Fitting a minibinder to a Sphaerospermopsis plasmid stabilization protein

How do you cover a protein surface where oily side chains, charged groups and backbone hydrogen-bonding sites lie close together? Burying the oily parts generally pays, but a polar group that loses its water needs a new partner. That is the problem posed by our target, a plasmid stabilization system protein from Sphaerospermopsis.

The target sequence is: MNIAWTPKSLRSFKRLIRKYPNLRPLIEQTLLQLAEDPFYPSLRTHKLKGELANVWSCSIDYNYRILFEFVENTEDQQEAILLLNLGTHDEVY

Our starting minibinder, 84 residues long, is: MSEDEKEIIDDLIDVILLLYGSKKVPIFKPPADDSLKEVYSRDGVIVEFSKNTIIIRIDGDEYFVVDIFEKDDRDIFFIYFKKQ

A model of the two together, with the target as the first chain:
């Protein structure tokens, strides 16, 4: 699956890398695994409840999360993963 | 170019440079677009953008294409690596 970004997820990625440079390789590994199989067990992917309809969460590690949704790429009609936010549990929710 | 557009373009450049080693890019054809293009440069990176596409040139023969889509009033960016 392709990875897509929003203005918010671009900013959140930059913020995390500036604050925690060692997190960069973990984020890269998580994004690669997310693109290959978003339900791979180590990701601990789960759907959020309530007002965040169709939003999913996966783990970078114990402290950091990626929020995303599944979207269709309008050019080829293939599913893609739209990154909505990255950060700690409290930052993303 | 507005300040909001400049901020988004700068964020795209920064994210692309930070993720330089990530090469999972689907093959697609380049934009064939006659619309007016604006040009912006930063630190040797040249950016051309038009209606729904941003082209970011880092080295002379390598570039990234960013396709812009809108869903639910949100801009969505797909980033693809290209070599001339």
């Amino acid at each position: 699956m392709n990875i897509a970004w929003t203005p918010k997820s671009l900013r959140s990625f930059k913020r995390l890398i500036r604050k925690y440079p060692n997190l960069r390789p973990l984020i890269e590994q998580t994004l690669l695994q997310l693109a290959e199989d978003p339900f791979y067990p180590s990701l601990r992917t789960h759907k959020l409840k309530g007002e965040l309809a169709n939003v999913w969460s996966c783990s970078i590690d114990y402290n950091y999360r990626i929020l995303f949704e599944f979207v269709e790429n309008t050019e080829d009609q293939q599913e893609a993963i739209l990154l909505l936010n990255l950060g700690t549990h409290d930052e993303v929710y | 170019m507005s300040e909001d557009e400049k901020e988004i373009i700068d964020d795209l450049i920064d994210v692309i440079l930070l993720l330089y080693g990530s090469k999972k890019v689907p093959i697609f054809k380049p934009p064939a677009d006659d619309s007016l293009k604006e040009v912006y440069s930063r630190d040797g990176v040249i950016v051309e953008f038009s209606k729904n596409t941003i082209i970011i040139r880092i080295d002379g023969d390598e570039y990234f294409v960013v396709d812009i889509f809108e869903k639910d009033d949100r801009d969505i960016f797909f980033i693809y690596f290209k070599k001339q």

All the structures and binding outcomes here are computed rather than measured. Each candidate is built on the current lead and compared with it, beginning with the starting design. Substitutions are always in the binder.

We begin in the binder's first helix, with Ile8 to Leu and Leu12 to Glu. Ile8 has no steady partner, while Leu12 rests against target Leu10. The prediction is a large impairment, and the binder cannot be placed reliably. A carboxylate beside a leucine is a plausible cause, though the two substitutions are not separated.

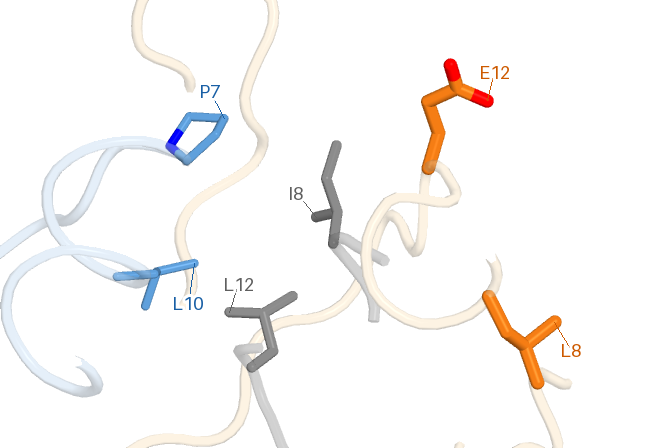
Leu12 to Glu and Ile8 to Leu are overlaid on the earlier pose near target Pro7 and Leu10, with old side chains gray, new ones orange and target residues blue. Throughout, dashed lines are the polar contacts of just the one model drawn; the text follows the consensus of the predictions, so the two can differ.

Next come Leu19 to Phe and Phe77 to Gln. Leu19 touches target Trp5, Phe13 and Glu28. Phe77, in the fifth strand, pairs its backbone with target Trp5 and lies against that residue, Thr6, Pro7 and Leu10. Carrying both, the binder is expected to attach far less firmly. No dependable arrangement emerges, perhaps because one substitution crowds the interface while the other removes a well-packed ring.

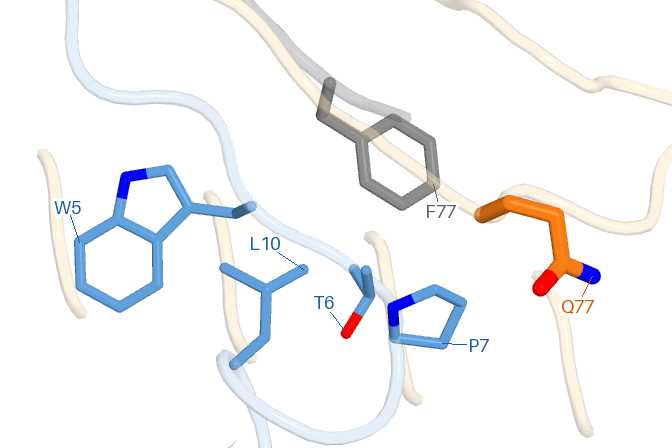
Phe77 to Gln is overlaid on the earlier pose beside target Trp5, Thr6, Pro7 and Leu10.

Now take Leu18 to Phe, Lys71 to Leu and Tyr80 to Asp. Leu18 meets target Phe13 and Ile17, with a backbone hydrogen bond to Arg24. Lys71 grazes target Val71, and Tyr80 grazes target Asn2 and Asn73. The combination is predicted to be unfavorable. Phe18 and Leu71 both add packing, but binder Asp11 and Val15 lose some, suggesting that the helix shifts.

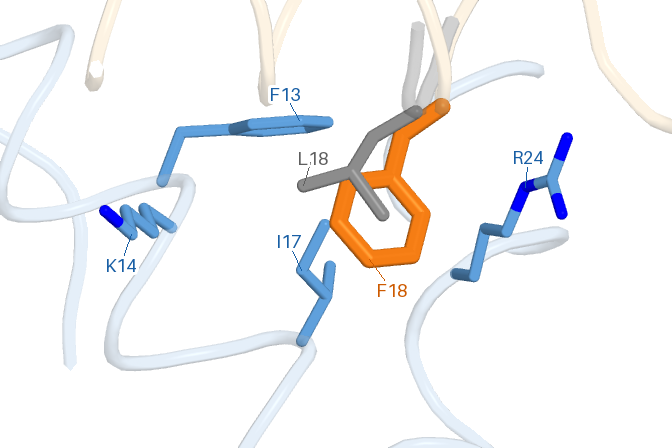
Leu18 to Phe appears with target Phe13, Lys14, Ile17 and Arg24.

Asp11 to Glu and Lys71 to Arg both preserve charge. Asp11 touches target Leu10 and forms a salt bridge with Lys14, and Lys71 skims target Val71. Basically, the pair pushes predicted binding downward. Glu11 keeps the bridge but trades target Leu10 for Arg11, and Arg71 makes only glancing contacts. Side-chain shape may matter as well as charge.

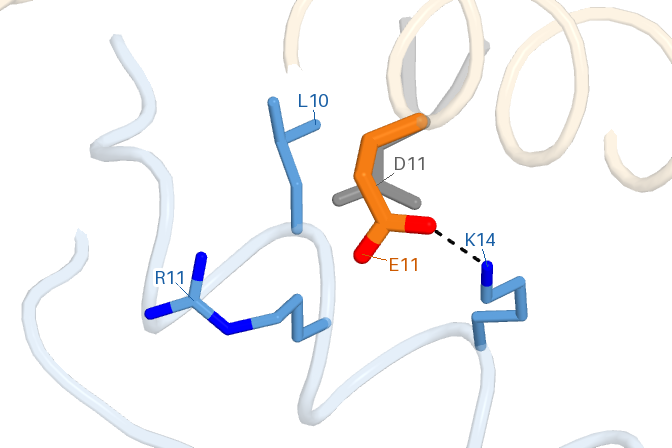
Asp11 to Glu appears with target Leu10, Arg11 and Lys14.

Asp11 to Glu returns with Asp14 to Glu and Ile79 to Phe. Both aspartates pair with target Lys14, and Ile79 leans on target Trp5. Benchmarked against the current lead, this candidate ranks far lower for predicted binding and has no trustworthy placement. The new ring may crowd the tryptophan, although the longer acids could contribute.

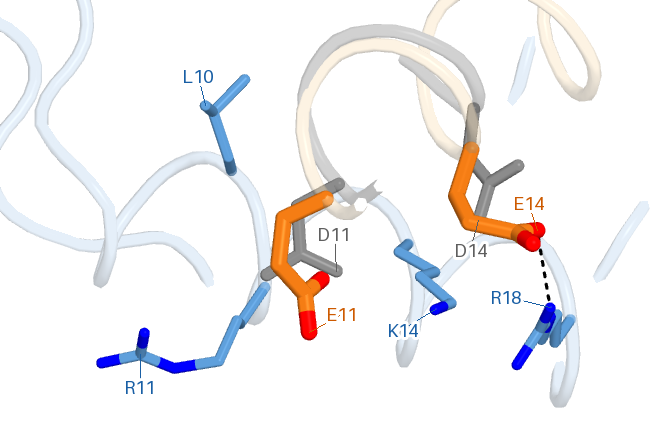
Asp11 to Glu and Asp14 to Glu appear with target Leu10, Arg11, Lys14 and Arg18.

Consider Ile27 to Ser and Asp67 to Tyr. Ile27 is a loop residue with no steady target contact, and Asp67, in the fourth strand, sits near the like charge of target Glu75. This candidate is predicted to roughly preserve affinity, so the lead stays. Neither new residue engages the target, and relieving the repulsion seems to buy little.

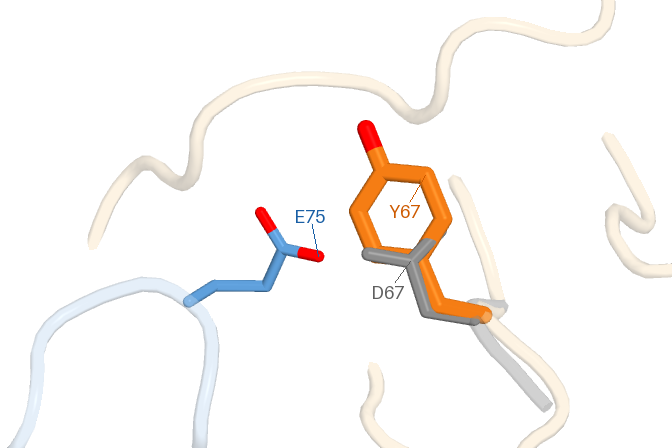
Asp67 to Tyr is shown with target Glu75.

Our next candidate has Leu19 to Ile, Phe69 to Leu and Ile76 to Val. Leu19 meets target Trp5, Phe13 and Glu28, Phe69 covers target Thr74 and Glu75, and Ile76 touches target Leu82. The computed verdict is a probable impairment. Val76 keeps its partner, but Ile19 misses target Glu28 and Leu69 only brushes the target loop. Thinner packing may be responsible.

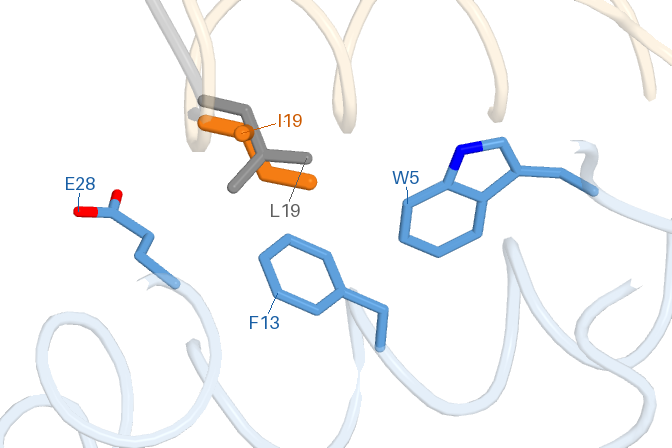
Leu19 to Ile is shown with target Trp5, Phe13 and Glu28.

What about Val15 to Ser with Asp75 to Glu? Val15 nestles among target Trp5, Leu10, Phe13 and Lys14, while Asp75 touches target Pro7. With these, the binder is expected to hold far less firmly. Glu75 retains its contact. Ser15 hydrogen-bonds to the backbone of target Leu10 but loses the other neighbors, probably a poor exchange in such an oily spot.

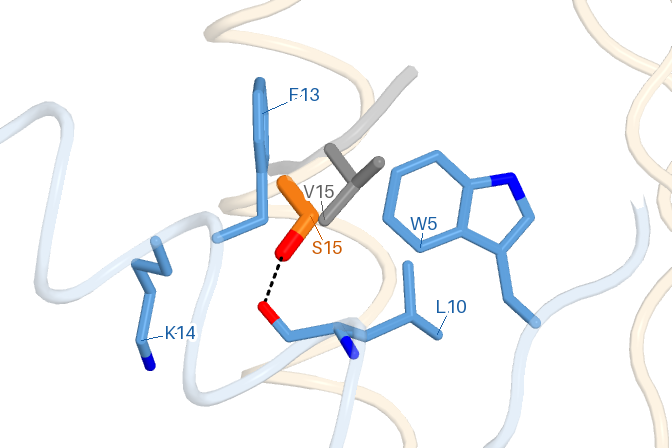
Val15 to Ser is shown among target Trp5, Leu10, Phe13 and Lys14.

Then we have Asp10 to Trp and Phe69 to Ile. Asp10 hardly reaches target Lys14, and Phe69 lies on target Thr74 and Glu75. The modelled effect is unfavorable. Trp10 remains marginal and Ile69 merely skims the loop, so an aliphatic side chain again looks like a poor replacement for that ring.

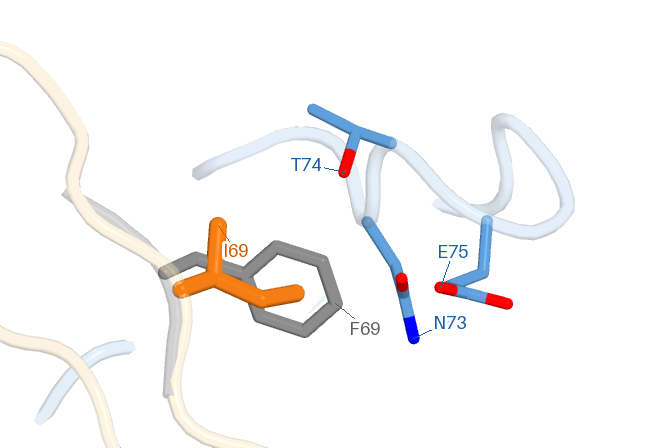
Phe69 to Ile appears beside target Asn73, Thr74 and Glu75.

Lys24 to Arg, Asp67 to His and Arg74 to Ile come together. Lys24 brushes target Leu32, Asp67 neighbors target Glu75, and Arg74 forms a salt bridge with target Glu69. Predicted binding goes basically nowhere, and the lead stays. Arg24 has no steady partner, His67 grazes target Glu75, and Ile74 finds target Thr6. The lost bridge seems dispensable, or else is compensated.

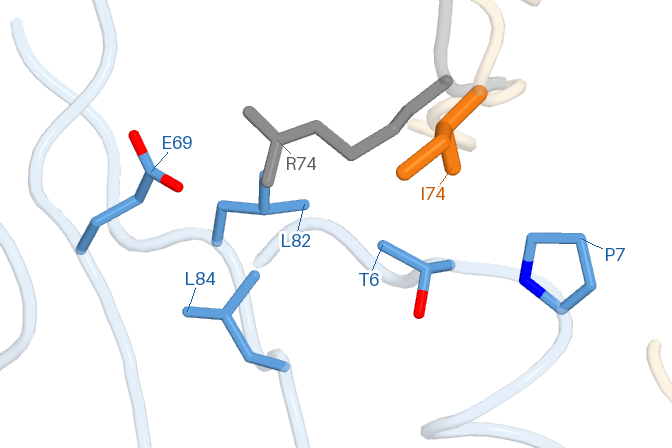
Arg74 to Ile appears with target Thr6, Pro7, Glu69, Leu82 and Leu84.

Now try Leu19 to Lys, Arg74 to Phe and Phe78 to Asn. Leu19 sits against target Trp5, Phe13 and Glu28, Arg74 pairs with target Glu69, and Phe78 contacts target Asn2, Ala4, Asn73 and Ala80. Against the current lead, predicted binding ranks far lower, with no reliable pose. Putting polar groups at two nonpolar packing positions is the likely trouble.

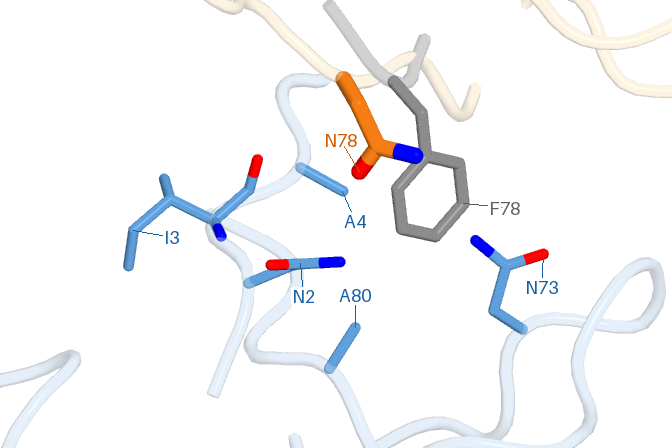
Phe78 to Asn appears with target Asn2, Ile3, Ala4, Asn73 and Ala80.

Next are Lys24 to Ile and Phe69 to Gln. Lys24, in a loop, just reaches target Leu32, and Phe69 rests on target Thr74 and Glu75. This candidate is predicted to enhance affinity, and it becomes the current lead. Ile24 settles against target Glu28, Leu31 and Leu32, while Gln69 hydrogen-bonds to target Asn73 and Thr74, including the latter's backbone. Binder Asp11 and Leu19 give up some packing. Each new residue plausibly suits its surroundings, a hydrocarbon beside leucines and an amide beside a polar loop, but we cannot divide the credit.

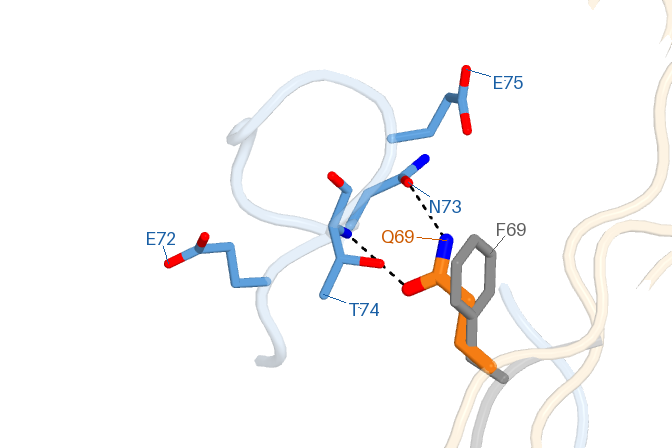
Phe69 to Gln is shown beside target Glu72, Asn73, Thr74 and Glu75.

On that background come Leu12 to Glu, Phe77 to Tyr and Phe78 to Asp. Leu12 and Phe77 share target Leu10, Phe77 also covers target Thr6 and Pro7, and Phe78 lies around target Ala4 and Ala80. A severe impairment is predicted, and the binder's position becomes uncertain. Burying two carboxylates would be costly, so we learn little about the tyrosine itself.

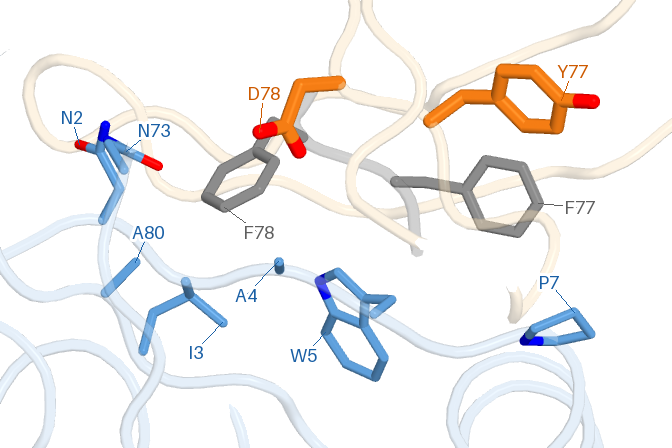
Phe77 to Tyr and Phe78 to Asp appear with target residues including Ala4, Trp5, Pro7 and Ala80.

Take Gly21 to Glu with Asp67 to Gln. Gly21 is a loop residue without a steady partner, and Asp67 still faces target Glu75. The binder is expected to attach about as firmly, so neither is kept. Glu21 gains a salt bridge to target Arg24, and Gln67 rests on target Glu75. Losses elsewhere, including the bridge from binder Asp14 to target Arg18, may cancel the gains.

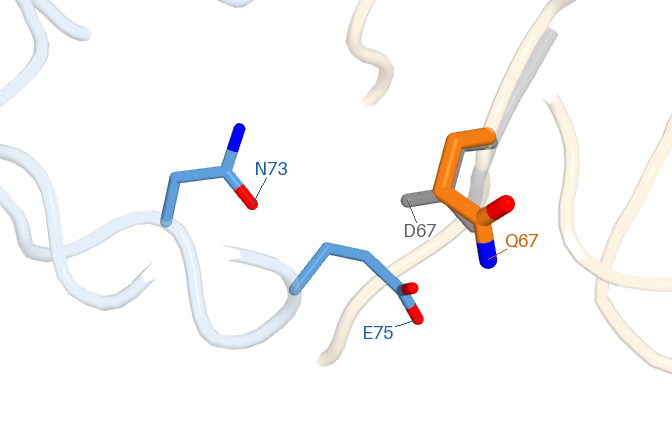
Asp67 to Gln is shown with target Asn73 and Glu75.

Now we have Leu18 to Ile, Lys51 to Asp and Lys82 to Val. Leu18 touches target Phe13, Lys14 and Ile17, and neither binder lysine has a steady target contact. The prediction is favorable, and all three enter the current lead. Ile18 keeps target Phe13, Ile17 and the backbone hydrogen bond to Arg24, while binder Leu19 regains target Trp5. Asp51 and Val82 stay off the interface. Better helix seating or a more negative overall charge might help, but the contacts do not settle it.

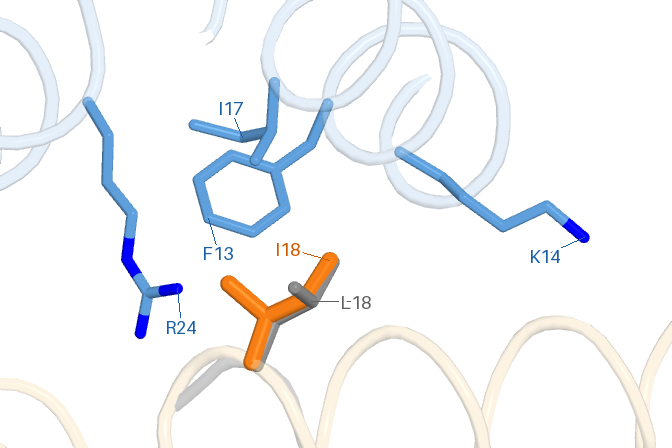
Leu18 to Ile is shown with target Phe13, Lys14, Ile17 and Arg24.

Asp67 to Gln reappears with Glu70 to Met and Asp75 to Pro. Asp67 is near target Glu75, Glu70 has no steady partner, and Asp75 skims target Trp5 through Pro7. Basically, computed binding stays put, and so does the lead. Gln67 meets target Glu75, Pro75 meets target Pro7, and Met70 remains unengaged. Binder Arg74 loses its salt bridge, possibly offsetting the new packing.

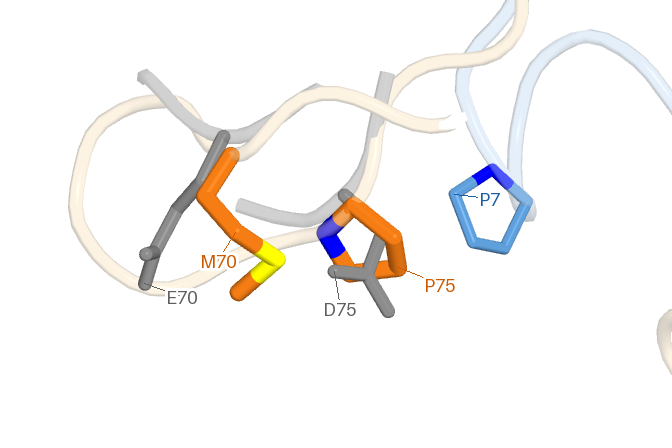
Asp75 to Pro and Glu70 to Met are shown with target Pro7.

Consider Leu19 to Lys, Arg74 to Asn and Phe77 to Trp. Leu19 contacts target Trp5 and Phe13, Arg74 bridges to target Glu69, and Phe77 covers target Trp5 through Pro7 and Leu10. Compared with the current lead, this candidate ranks far lower in predicted binding and cannot be positioned with confidence. A charge against aromatic rings and an oversized indole are both suspects.

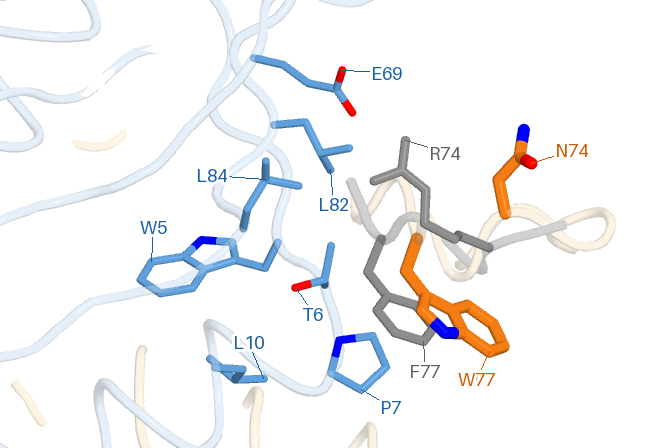
Phe77 to Trp and Arg74 to Asn appear with target residues including Trp5, Pro7, Leu10 and Glu69.

Another candidate combines Leu12 to Ala, Phe28 to Tyr and Ile79 to Asp. Leu12 touches target Leu10, Ile79 touches target Trp5, and Phe28, in a loop, has no steady target contact. It is predicted to lower affinity sharply, leaving no dependable pose. Shrinking one nonpolar contact and charging another probably undermines the interface.

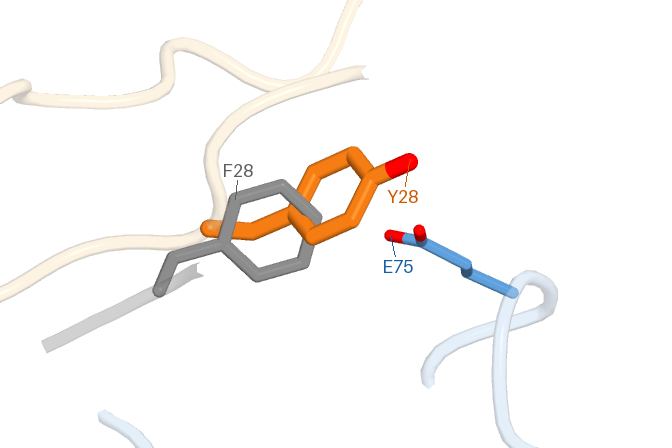
Phe28 to Tyr is overlaid on the earlier pose with target Glu75.

Now take Asp11 to Tyr, Ile24 to Tyr and Phe77 to Trp. Asp11 pairs with target Lys14, Ile24 meets target Glu28, Leu31 and Leu32, and Phe77 occupies its site beside target Trp5. The computed verdict is a large impairment. Tyr11 gains packing but forfeits the salt bridge, Tyr24 retains only target Leu32, and Trp77 keeps its backbone bond but loses target Thr6. Binder Ile18 also loses its hydrogen bond, suggesting that the added bulk unseats the helix.

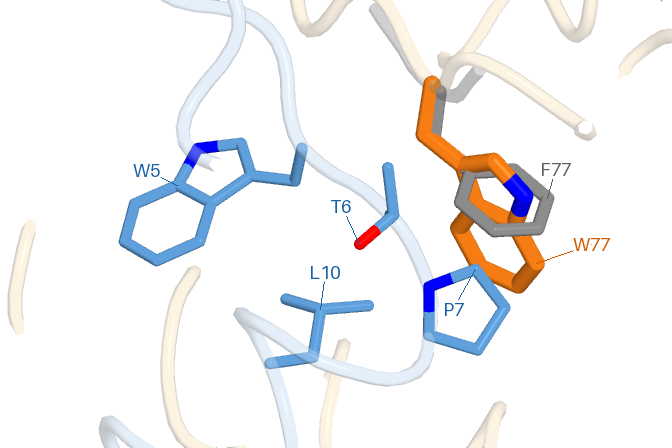
Phe77 to Trp is shown with target Trp5, Thr6, Pro7 and Leu10.

The best design overall therefore carries Leu18 to Ile, Lys24 to Ile, Lys51 to Asp, Phe69 to Gln and Lys82 to Val. It is predicted to bind better than the start, and its interface is modelled with confidence.

Its sequence is: MSEDEKEIIDDLIDVILILYGSKIVPIFKPPADDSLKEVYSRDGVIVEFSDNTIIIRIDGDEYFVVDIQEKDDRDIFFIYFVKQ

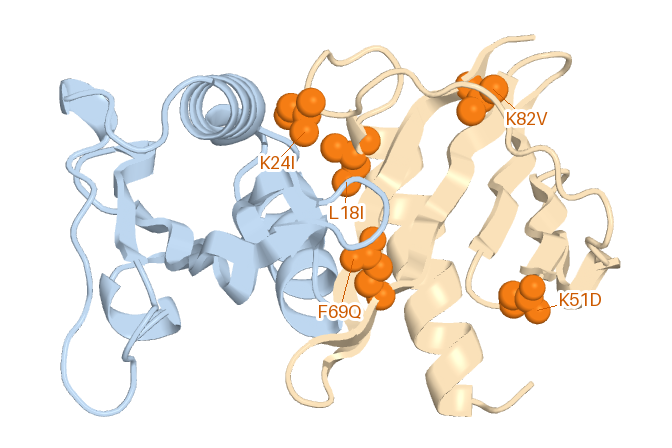
The whole final complex shows the target in pale blue and the binder in pale orange, with side chains that differ from the start as orange spheres.

So what does this target want? Remembering that the substitutions always come in groups, we can say that the predictions favor a closely fitted nonpolar center. Binder Leu12, Val15, Ile18 and Leu19 supply aliphatic side chains to target Trp5, Leu10, Phe13 and Ile17. Alongside them, binder Ile76, Phe77, Phe78 and Ile79 form a hydrophobic strand whose backbone pairs with target Trp5.

Around that center, the predictions favor aspartates at binder positions 11 and 14, facing target Lys14 and Arg18. They also favor isoleucine at binder position 24, against the target's leucines, together with glutamine at 69 for the polar loop. Binder positions 67 and 74 appear more tolerant. They argue against charged or small polar residues in the center, larger rings where the fit is already close, and leucine or isoleucine at binder position 69.